# Mutations in a helical minibinder against a DNA repair methyltransferase

## The starting design

The starting design was a helical minibinder of 65 residues, modelled with its second and third helices against the methylated-DNA--protein-cysteine methyltransferase of Nitrospinota. All structures and binding effects described here were computed, and none was measured.

Target sequence: MIKVYSRTPLNKPVIYTIFSNPIGLTGLVATSNGLISIINNLKNESSIKQHLSLLTNSEIVKQPSDFKDLVKQFSLYFKGTLRIFDFPLDLSLGTPFQQKVWKKLLTIPYGKTRSYKWLASKIKNPQASRAVGNANGMNPLPIVIPCHRIIKGNGDLGGYTGGVNIKRFLINLEQIN

Starting binder sequence: MSVEERAEEIVRKLAEEKGESPEEYGARNYDKIAAYYAEKGDFELQIAFMDMIIESKEKAAEARQ

Modelled complex:
């Protein structure tokens, strides 16, 4: 794995909440500009503090009330009744290239998949499939930015940070609904 | 006992406590049960219940046709 996680901490406050869902315990983290990080597979509620201490040098405040609507959207998503998340996004953790890739991922319709080659083509760099794949894998907002909708050209799922079982589940959930 | 059989037994027992069929209870609750086992670190049961979410929805889609 490239050392992509060694980025400079933010100098602004973050708020967060934690909730349970079918793929595990999830943390939601926001700045004043919007949702900045989604952390899946947390071991327990206290483990998010290690992640947040690396994310920001500033105040960290648990604020479940500010996430009530977004947590409801996740509940509806996992029940198969929500197709589009509506919450402001803060993509500032990404380089300009990463942000370009993540914004293109947002254009993949619910229940559809696209190839890594398609994504590289849309970024105007068809020879850069590896770089596009790395940017896809560094998505700070999994599910909301649908990196799971990118698969290999032969139909094989490829990799997924949370494991291929999670990727398969998300794709299948969307395709049956 | 397979993981699938264990998952079915869990749902049957929970449904019995509520006086419901396993199908009715499961359709409403598979997501919550998957979340419970994800938190407990029982990934085999978590995955089994994730599969049951999909299967339940496939059956509902077939019944509409």
């Amino acid at each position: 794995m490239i050392k992509v996680y060694s980025r400079t901490p933010l100098n602004k406050p973050v708020i967060y909440t934690i909730f349970s869902n079918p793929i595990g315990l999830t943390g939601l983290v926001a700045t004043s500009n919007g949702l900045i990080s989604i952390i899946n597979n947390l071991k327990n509620e206290s483990s998010i503090k290690q992640h947040l201490s690396l994310l920001t040098n500033s105040e960290i405040v648990k604020q479940p009330s500010d996430f009530k609507d977004l947590v409801k959207q996740f509940s509806l998503y996992f029940k198969g009744t929500l197709r589009i998340f509506d919450f402001p996004l803060d993509l500032s953790l990404g380089t300009p290239f990463q942000q370009k890739v993540w914004k293109k991922l947002l254009t993949i319709p619910y229940g559809k998949t696209r190839s890594y080659k398609w994504l590289a083509s849309k970024i105007k760099n068809p020879q850069a499939s590896r770089a596009v794949g790395n940017a896809n894998g560094m998505n700070p907002l999994p599910i909301v930015i649908p990196c799971h909708r990118i698969i290999k050209g032969n139909g094989d799922l490829g990799g997924y940070t949370g494991g291929v079982n999670i990727k398969r589940f998300l794709i299948n959930l969307e395709q049956i609904n | 006992m397979s993981v699938e059989e264990r998952a079915e037994e869990i749902v049957r027992k929970l449904a019995e406590e509520k006086g419901e069929s396993p199908e009715e209870y499961g359709a409403r609750n598979y997501d919550k049960i998957a979340a419970y086992y994800a938190e407990k670190g029982d990934f085999e049961l978590q995955i089994a219940f994730m599969d049951m979410i999909i299967e339940s929805k496939e059956k509902a889609a077939e019944a509409r046709q």

Binder helix 2 lay along the target's S20 and the loop that follows it. Its A34 rested on target P22, A35 sat against S20 and N21, and E39 formed a hydrogen bond to S20. Binder D31 made a salt bridge with K79, in another target loop.

Binder helix 3 ran along a largely hydrophobic face of a target helix. Its I47 met target N165, M50 covered I166 and F169, and I53 touched both P22 and F169. Farther along, binder I54 lay against target F169, N172 and L173, K57 against L173 and I176, and E58 against I176. Binder Q46 and K57 also formed hydrogen bonds to the target backbone, at P22 and K79 respectively.

Each variant was built from and compared with the baseline, meaning the best design up to that point.

## Variant 1: I53F

With I53F in helix 3, the binder was less likely to bind, by the model. Isoleucine had bridged the target's loop and helix through P22 and F169, whereas the phenylalanine variant could not be placed reliably. Both side chains are hydrophobic, so hydrophobicity alone was apparently not enough here. The starting design remained the baseline.

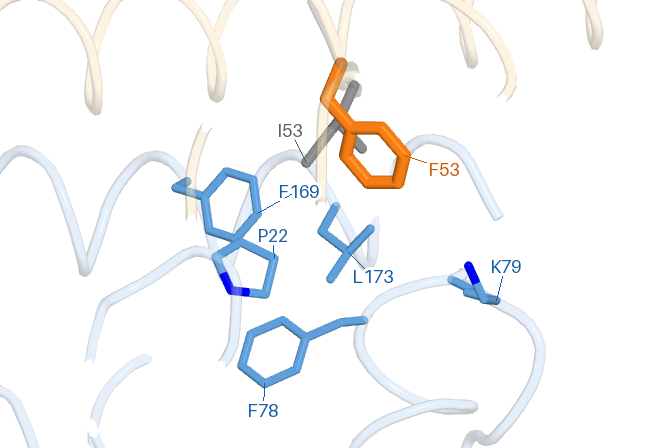
Binder I53F near target P22, K79 and F169, with the old side chain in gray, the new one in orange and target residues in blue. Dashes in these pictures mark polar contacts in a single prediction; the description keeps to bonds found in a majority of the models.

## Variant 2: I53E

Glutamate at the same position was computed to be unfavorable, and I53 stayed. The isoleucine's packing on target P22 and F169 gave way to an uncertain binding arrangement. A plausible reason is that a carboxylate between two nonpolar rings would lose contact with water without gaining a polar partner.

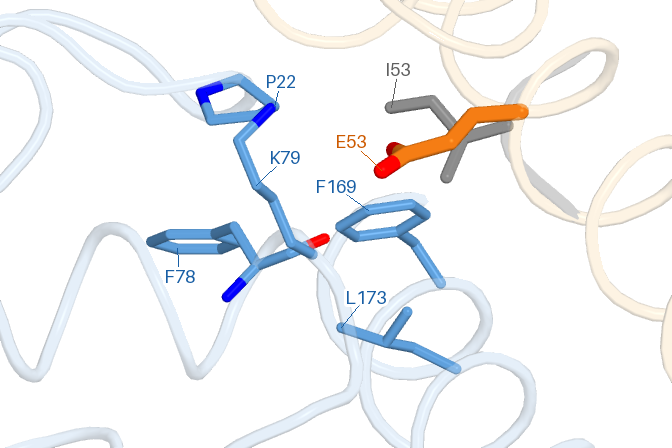
Binder I53E, laid onto the baseline pose, beside target P22, K79 and F169.

## Variant 3: A38L

The modelled interaction got weaker with A38L in helix 2, and the mutation was dropped. Alanine had only grazed target P22, I23 and G24, and with leucine the model settled on no dependable complex. Light contact does not always mean spare room, and the larger side chain may have crowded the loop.

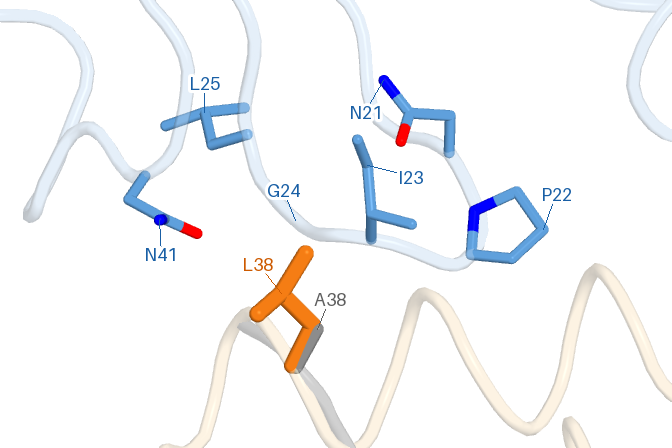
Binder A38L, superimposed on the baseline pose, with target N21 through L25 and N41.

## Variant 4: E39D

E39D, also in helix 2, was predicted to be harmful and was set aside. Glutamate had formed a hydrogen bond with target S20, while the aspartate variant's placement was too uncertain to assign contacts. Aspartate keeps the charge but is one methylene shorter, which suggests that reach mattered at this position.

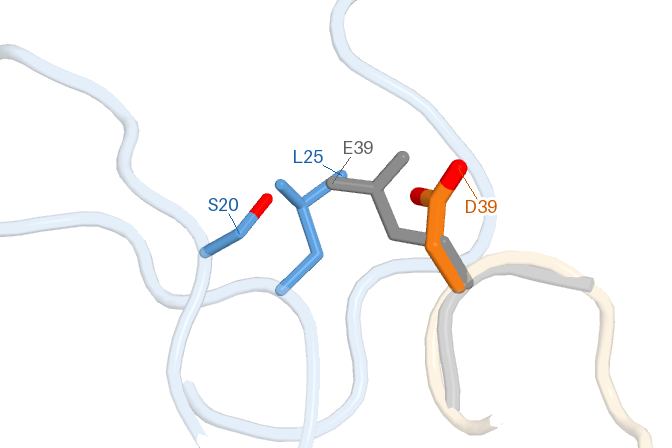
Binder E39D, laid onto the baseline pose, next to target S20 and L25.

## Variant 5: A61K

A61K, near the end of helix 3, was predicted to be helpful and became part of the baseline. Alanine and lysine both merely brushed target I176, so the contacts did not explain the gain. Lysine generally suits exposed positions near a helix's C-terminus, where positive charge complements the helix dipole, and that may have contributed.

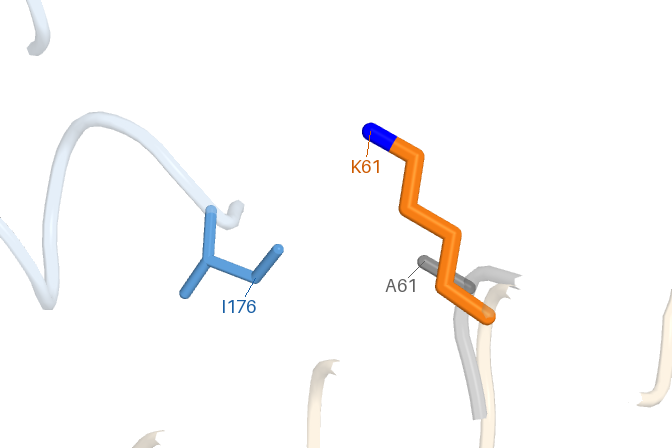
Binder A61K beside target I176.

## Variant 6: M50Y

The modelled interface deteriorated sharply with M50Y, so methionine was retained. From the middle of helix 3's binding face, M50 had pressed against target I166 and F169, but the tyrosine variant had no reliable docking arrangement. Methionine can bend to fit between hydrophobic neighbors, and a rigid ring with a polar tip probably could not fill the same space.

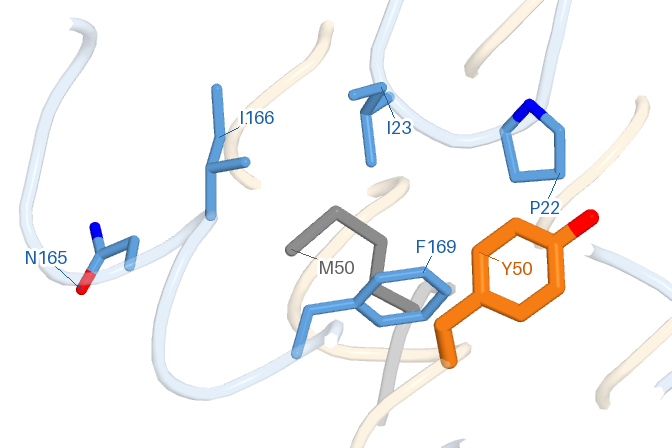
Binder M50Y among target P22, I23, N165, I166 and F169.

## Variant 7: E58K

The modelled interaction became much stronger with E58K in helix 3, which joined A61K in the baseline. Glutamate and lysine both lay against target I176, so no new partner at this position accounted for the change. Lysine's longer hydrocarbon stem may have suited the isoleucine better while leaving its charged tip in water. Reversing the charge may also have improved longer-range electrostatics.

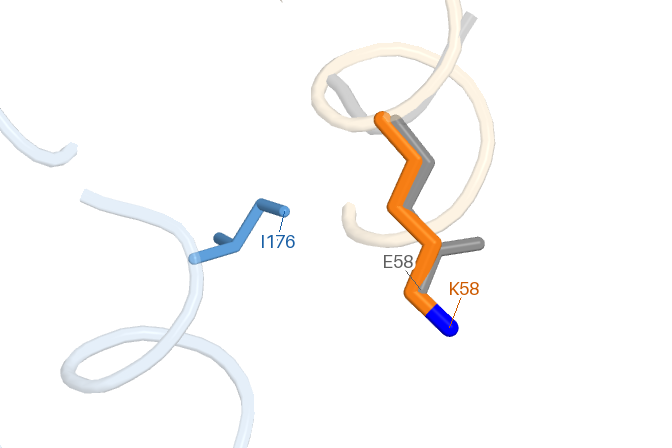
Binder E58K alongside target I176.

## Variant 8: I53Y

I53Y was predicted to be harmless, leaving the design about level with the baseline, and it was not carried forward. Tyrosine kept isoleucine's contact with target F169, gave up P22 and added a hydrogen bond to the backbone of F78. Elsewhere, binder E39 lost a contact with target L25 that it made in the baseline.

The new hydrogen bond may have offset those losses. Phenylalanine lacks the hydroxyl needed for such a bond, which could explain why it had fared less well, although the two aromatic residues were tested on different baselines.

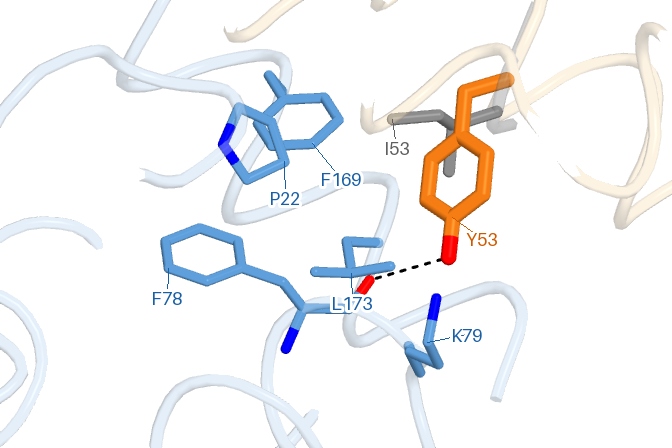
Binder I53Y with target P22, F78, K79, F169 and L173.

## Variant 9: K58L

K58L made the design far less likely to bind, by the model, and lysine was kept. Leucine still rested on target I176, and binder I54 gained a contact with that residue too, while binder E39 lost its contact with target L25. Extra hydrophobic contact at I176 was therefore no substitute for lysine. Since glutamate, lysine and leucine all reached the same partner, positive charge is a plausible source of lysine's advantage.

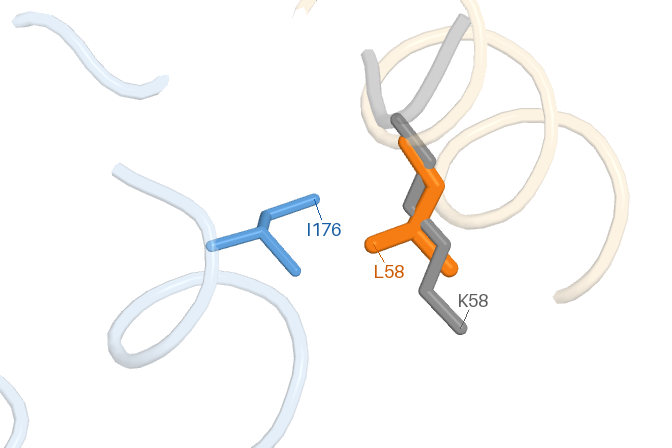
Binder K58L next to target I176.

## Variant 10: Q46F

Q46F, early in helix 3, was computed to be highly unfavorable and was discarded. Glutamine had formed a hydrogen bond to the backbone of target P22, and without it the model could not position the binder with confidence. A phenylalanine side chain cannot donate that bond, and its bulk may also have been hard to fit beside the loop.

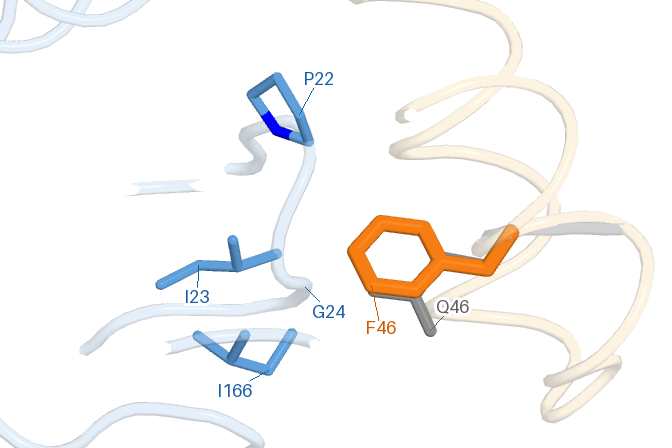
Binder Q46F, overlaid on the baseline pose, near target P22, I23, G24 and I166.

## Variant 11: I54M

With I54M in helix 3, the modelled interaction got much weaker, and the baseline was unchanged. Isoleucine had nestled against F169, N172 and L173 on the target helix, whereas methionine yielded no trustworthy complex. This patch may need a compact, branched shape. Methionine suited position 50 just one turn away, so the hydrophobic sites did not appear interchangeable.

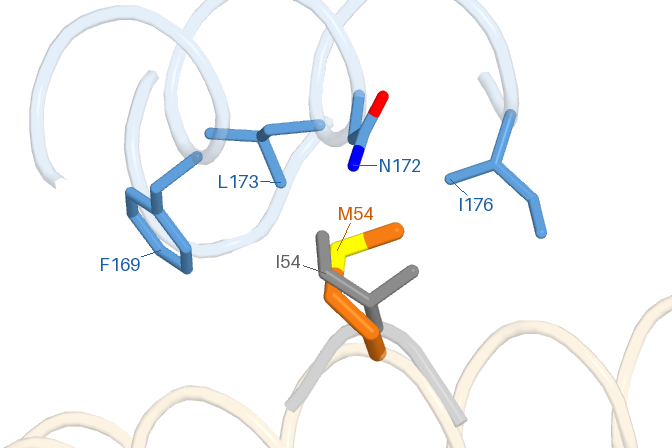
Binder I54M with target F169, N172, L173 and I176.

## Variant 12: A34E

A34E in helix 2 was predicted to be very harmful and was not kept. Alanine had sat directly on target P22. Glutamate found no consistent partner, and the binder adopted a different pose. A site that accommodated a methyl group against the proline ring probably had too little room for a longer side chain, with the charge a possible further cost.

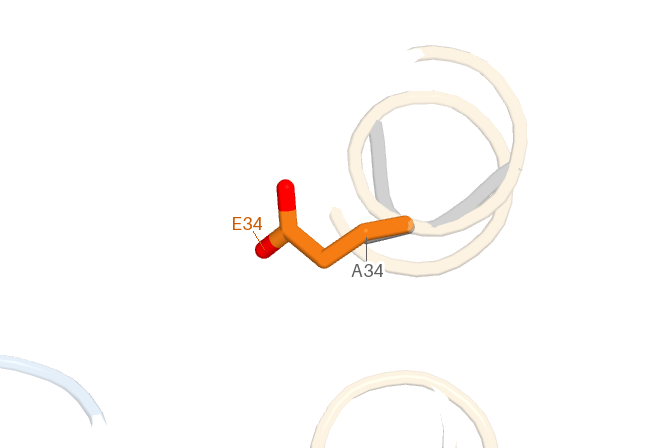
Binder A34E, with the old binder laid onto the new pose and no target residue close enough to be drawn.

## Variant 13: M50Y with K58 present

Repeated on the baseline that now included E58K, M50Y was again computed to be strongly unfavorable, and M50 stayed. Methionine's contacts with target I166 and F169 once more gave way to a complex the model could not define reliably. The gain farther along helix 3 evidently did not make this central position tolerant of tyrosine.

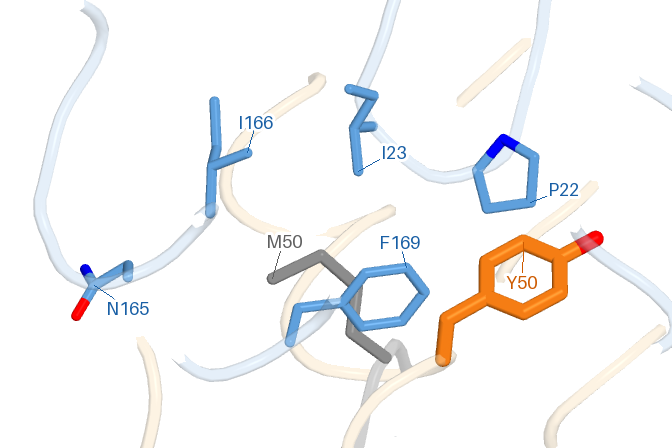
Binder M50Y shown with target P22, I23, N165, I166 and F169.

## Variant 14: Q46I

The modelled interface deteriorated greatly with Q46I, which was rejected. Glutamine's hydrogen bond to the backbone of target P22 disappeared, and isoleucine instead lay against target F169 in a changed pose. Together with Q46F, this suggested that the polar link to the loop helped hold helix 3 in register, a job that a new hydrophobic contact did not replace.

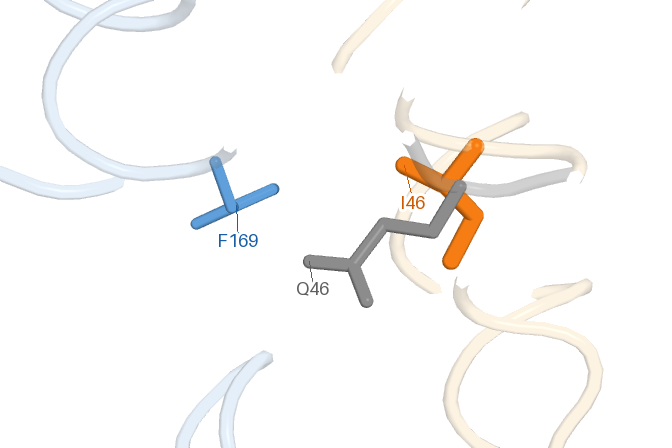
Binder Q46I and target F169, with the old binder superimposed on the new pose.

## Variant 15: Q46K

By the model, Q46K left the design much less likely to bind, so glutamine remained. Lysine exchanged the hydrogen bond to target P22's backbone for one to the backbone of I23, and it also leaned on I23. Binder E39 lost its contact with target L25. Simply donating a hydrogen bond to the loop thus seemed insufficient. Glutamine's neutral amide may have had a better geometry, or been less costly to bury than a charged amine.

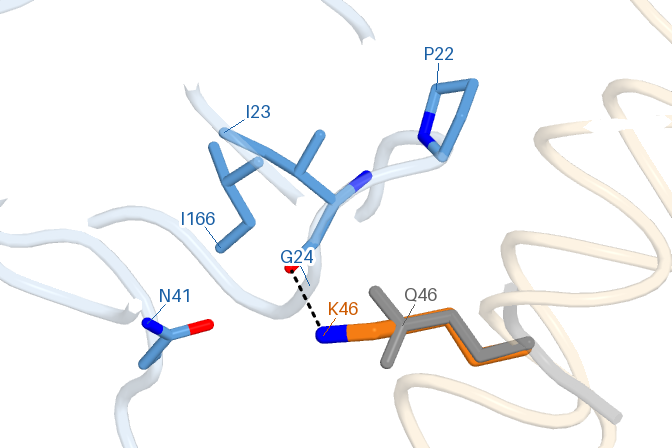
Binder Q46K beside target P22, I23, G24, N41 and I166.

## Variant 16: A34L

A34L made the modelled interaction far weaker and was dropped. Alanine's contact with target P22 was lost, leucine made no lasting contact of its own, and the binder sat differently on the target. A charged and a hydrophobic replacement had now behaved alike, which pointed to size as the likely problem at position 34.

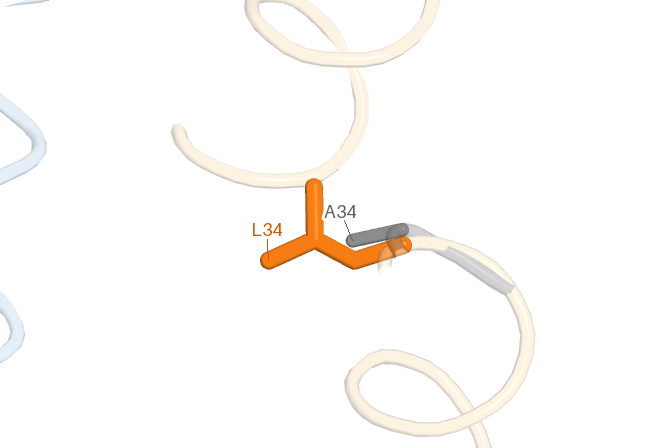
Binder A34L, with the old binder overlaid on the new pose and no target residue near enough to appear.

## Variant 17: F43K

The modelled interface improved with F43K, near the start of helix 3, and the mutation was carried forward. Phenylalanine had made no consistent contact with the target, while lysine just reached N41 in a target loop. So faint a contact explained little by itself. Replacing an apparently unused hydrophobic ring with a well-solvated side chain may have suited the rim of the interface, and the added positive charge may also have helped.

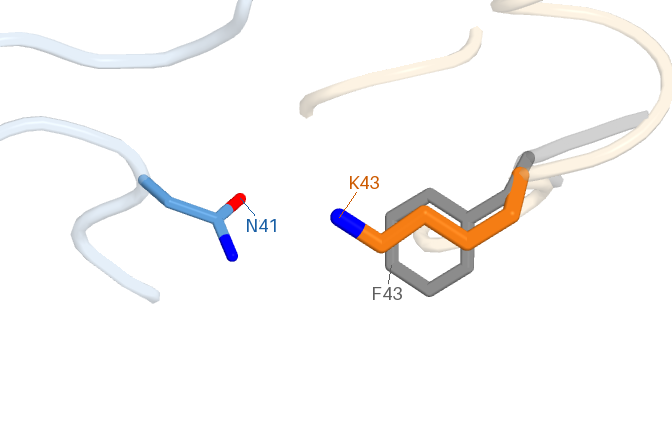
Binder F43K near target N41.

## The design with F43K, E58K and A61K

The best design combined F43K, E58K and A61K. By the model, it was far more likely to bind than the starting design, and its interface was predicted with confidence.

Final binder sequence: MSVEERAEEIVRKLAEEKGESPEEYGARNYDKIAAYYAEKGDKELQIAFMDMIIESKKKAKEARQ

All three mutations placed lysines on helix 3, around a hydrophobic center that stayed the same. Compared with the start, binder Q46 formed hydrogen bonds to the backbone of target I23 as well as P22, and binder E39 lay against target L25 while keeping its bond to S20. Binder A35 still rested on target N21 but no longer on S20.

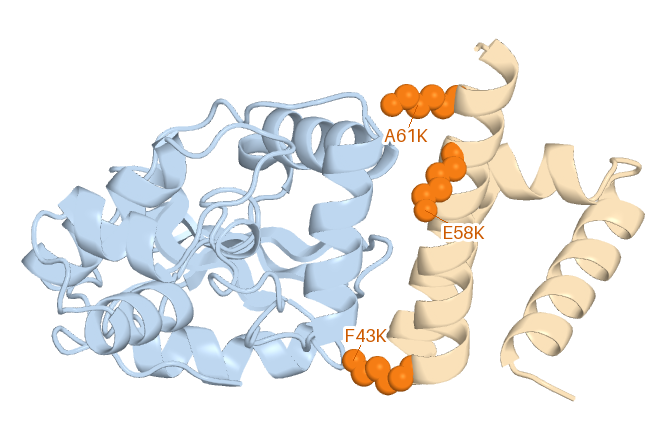
The whole final complex, with the target in pale blue, the binder in pale orange and the side chains of F43K, E58K and A61K as orange spheres.

## What this target wants from a binder

The predictions favored a closely fitted hydrophobic center over target P22, I166, F169 and L173. On the binder, that meant flexible methionine at 50 and branched isoleucine at 53 and 54. Tyrosine was tolerated at 53, where it reached the target backbone. Phenylalanine or glutamate at 53, tyrosine at 50 and methionine at 54 were all disfavored.

Against the target's S20 to L25 segment, the model preferred small residues at close approaches and specific polar groups beside them. These were alanine at binder positions 34 and 38, glutamate rather than aspartate at 39, and glutamine at 46. Enlarging either alanine, or replacing that glutamine with a hydrophobic residue or lysine, was predicted to weaken binding. Binder D31, A35, I47 and K57 also carried contacts in the final interface, but no alternatives to them were tested.

At the rim, the predictions favored lysine at binder positions 43, 58 and 61, most strongly at 58, where both glutamate and leucine did far worse. Overall, they favored preserving the shape of the center and its hydrogen bonds to the target loop, with flexible, positively charged side chains at the edges.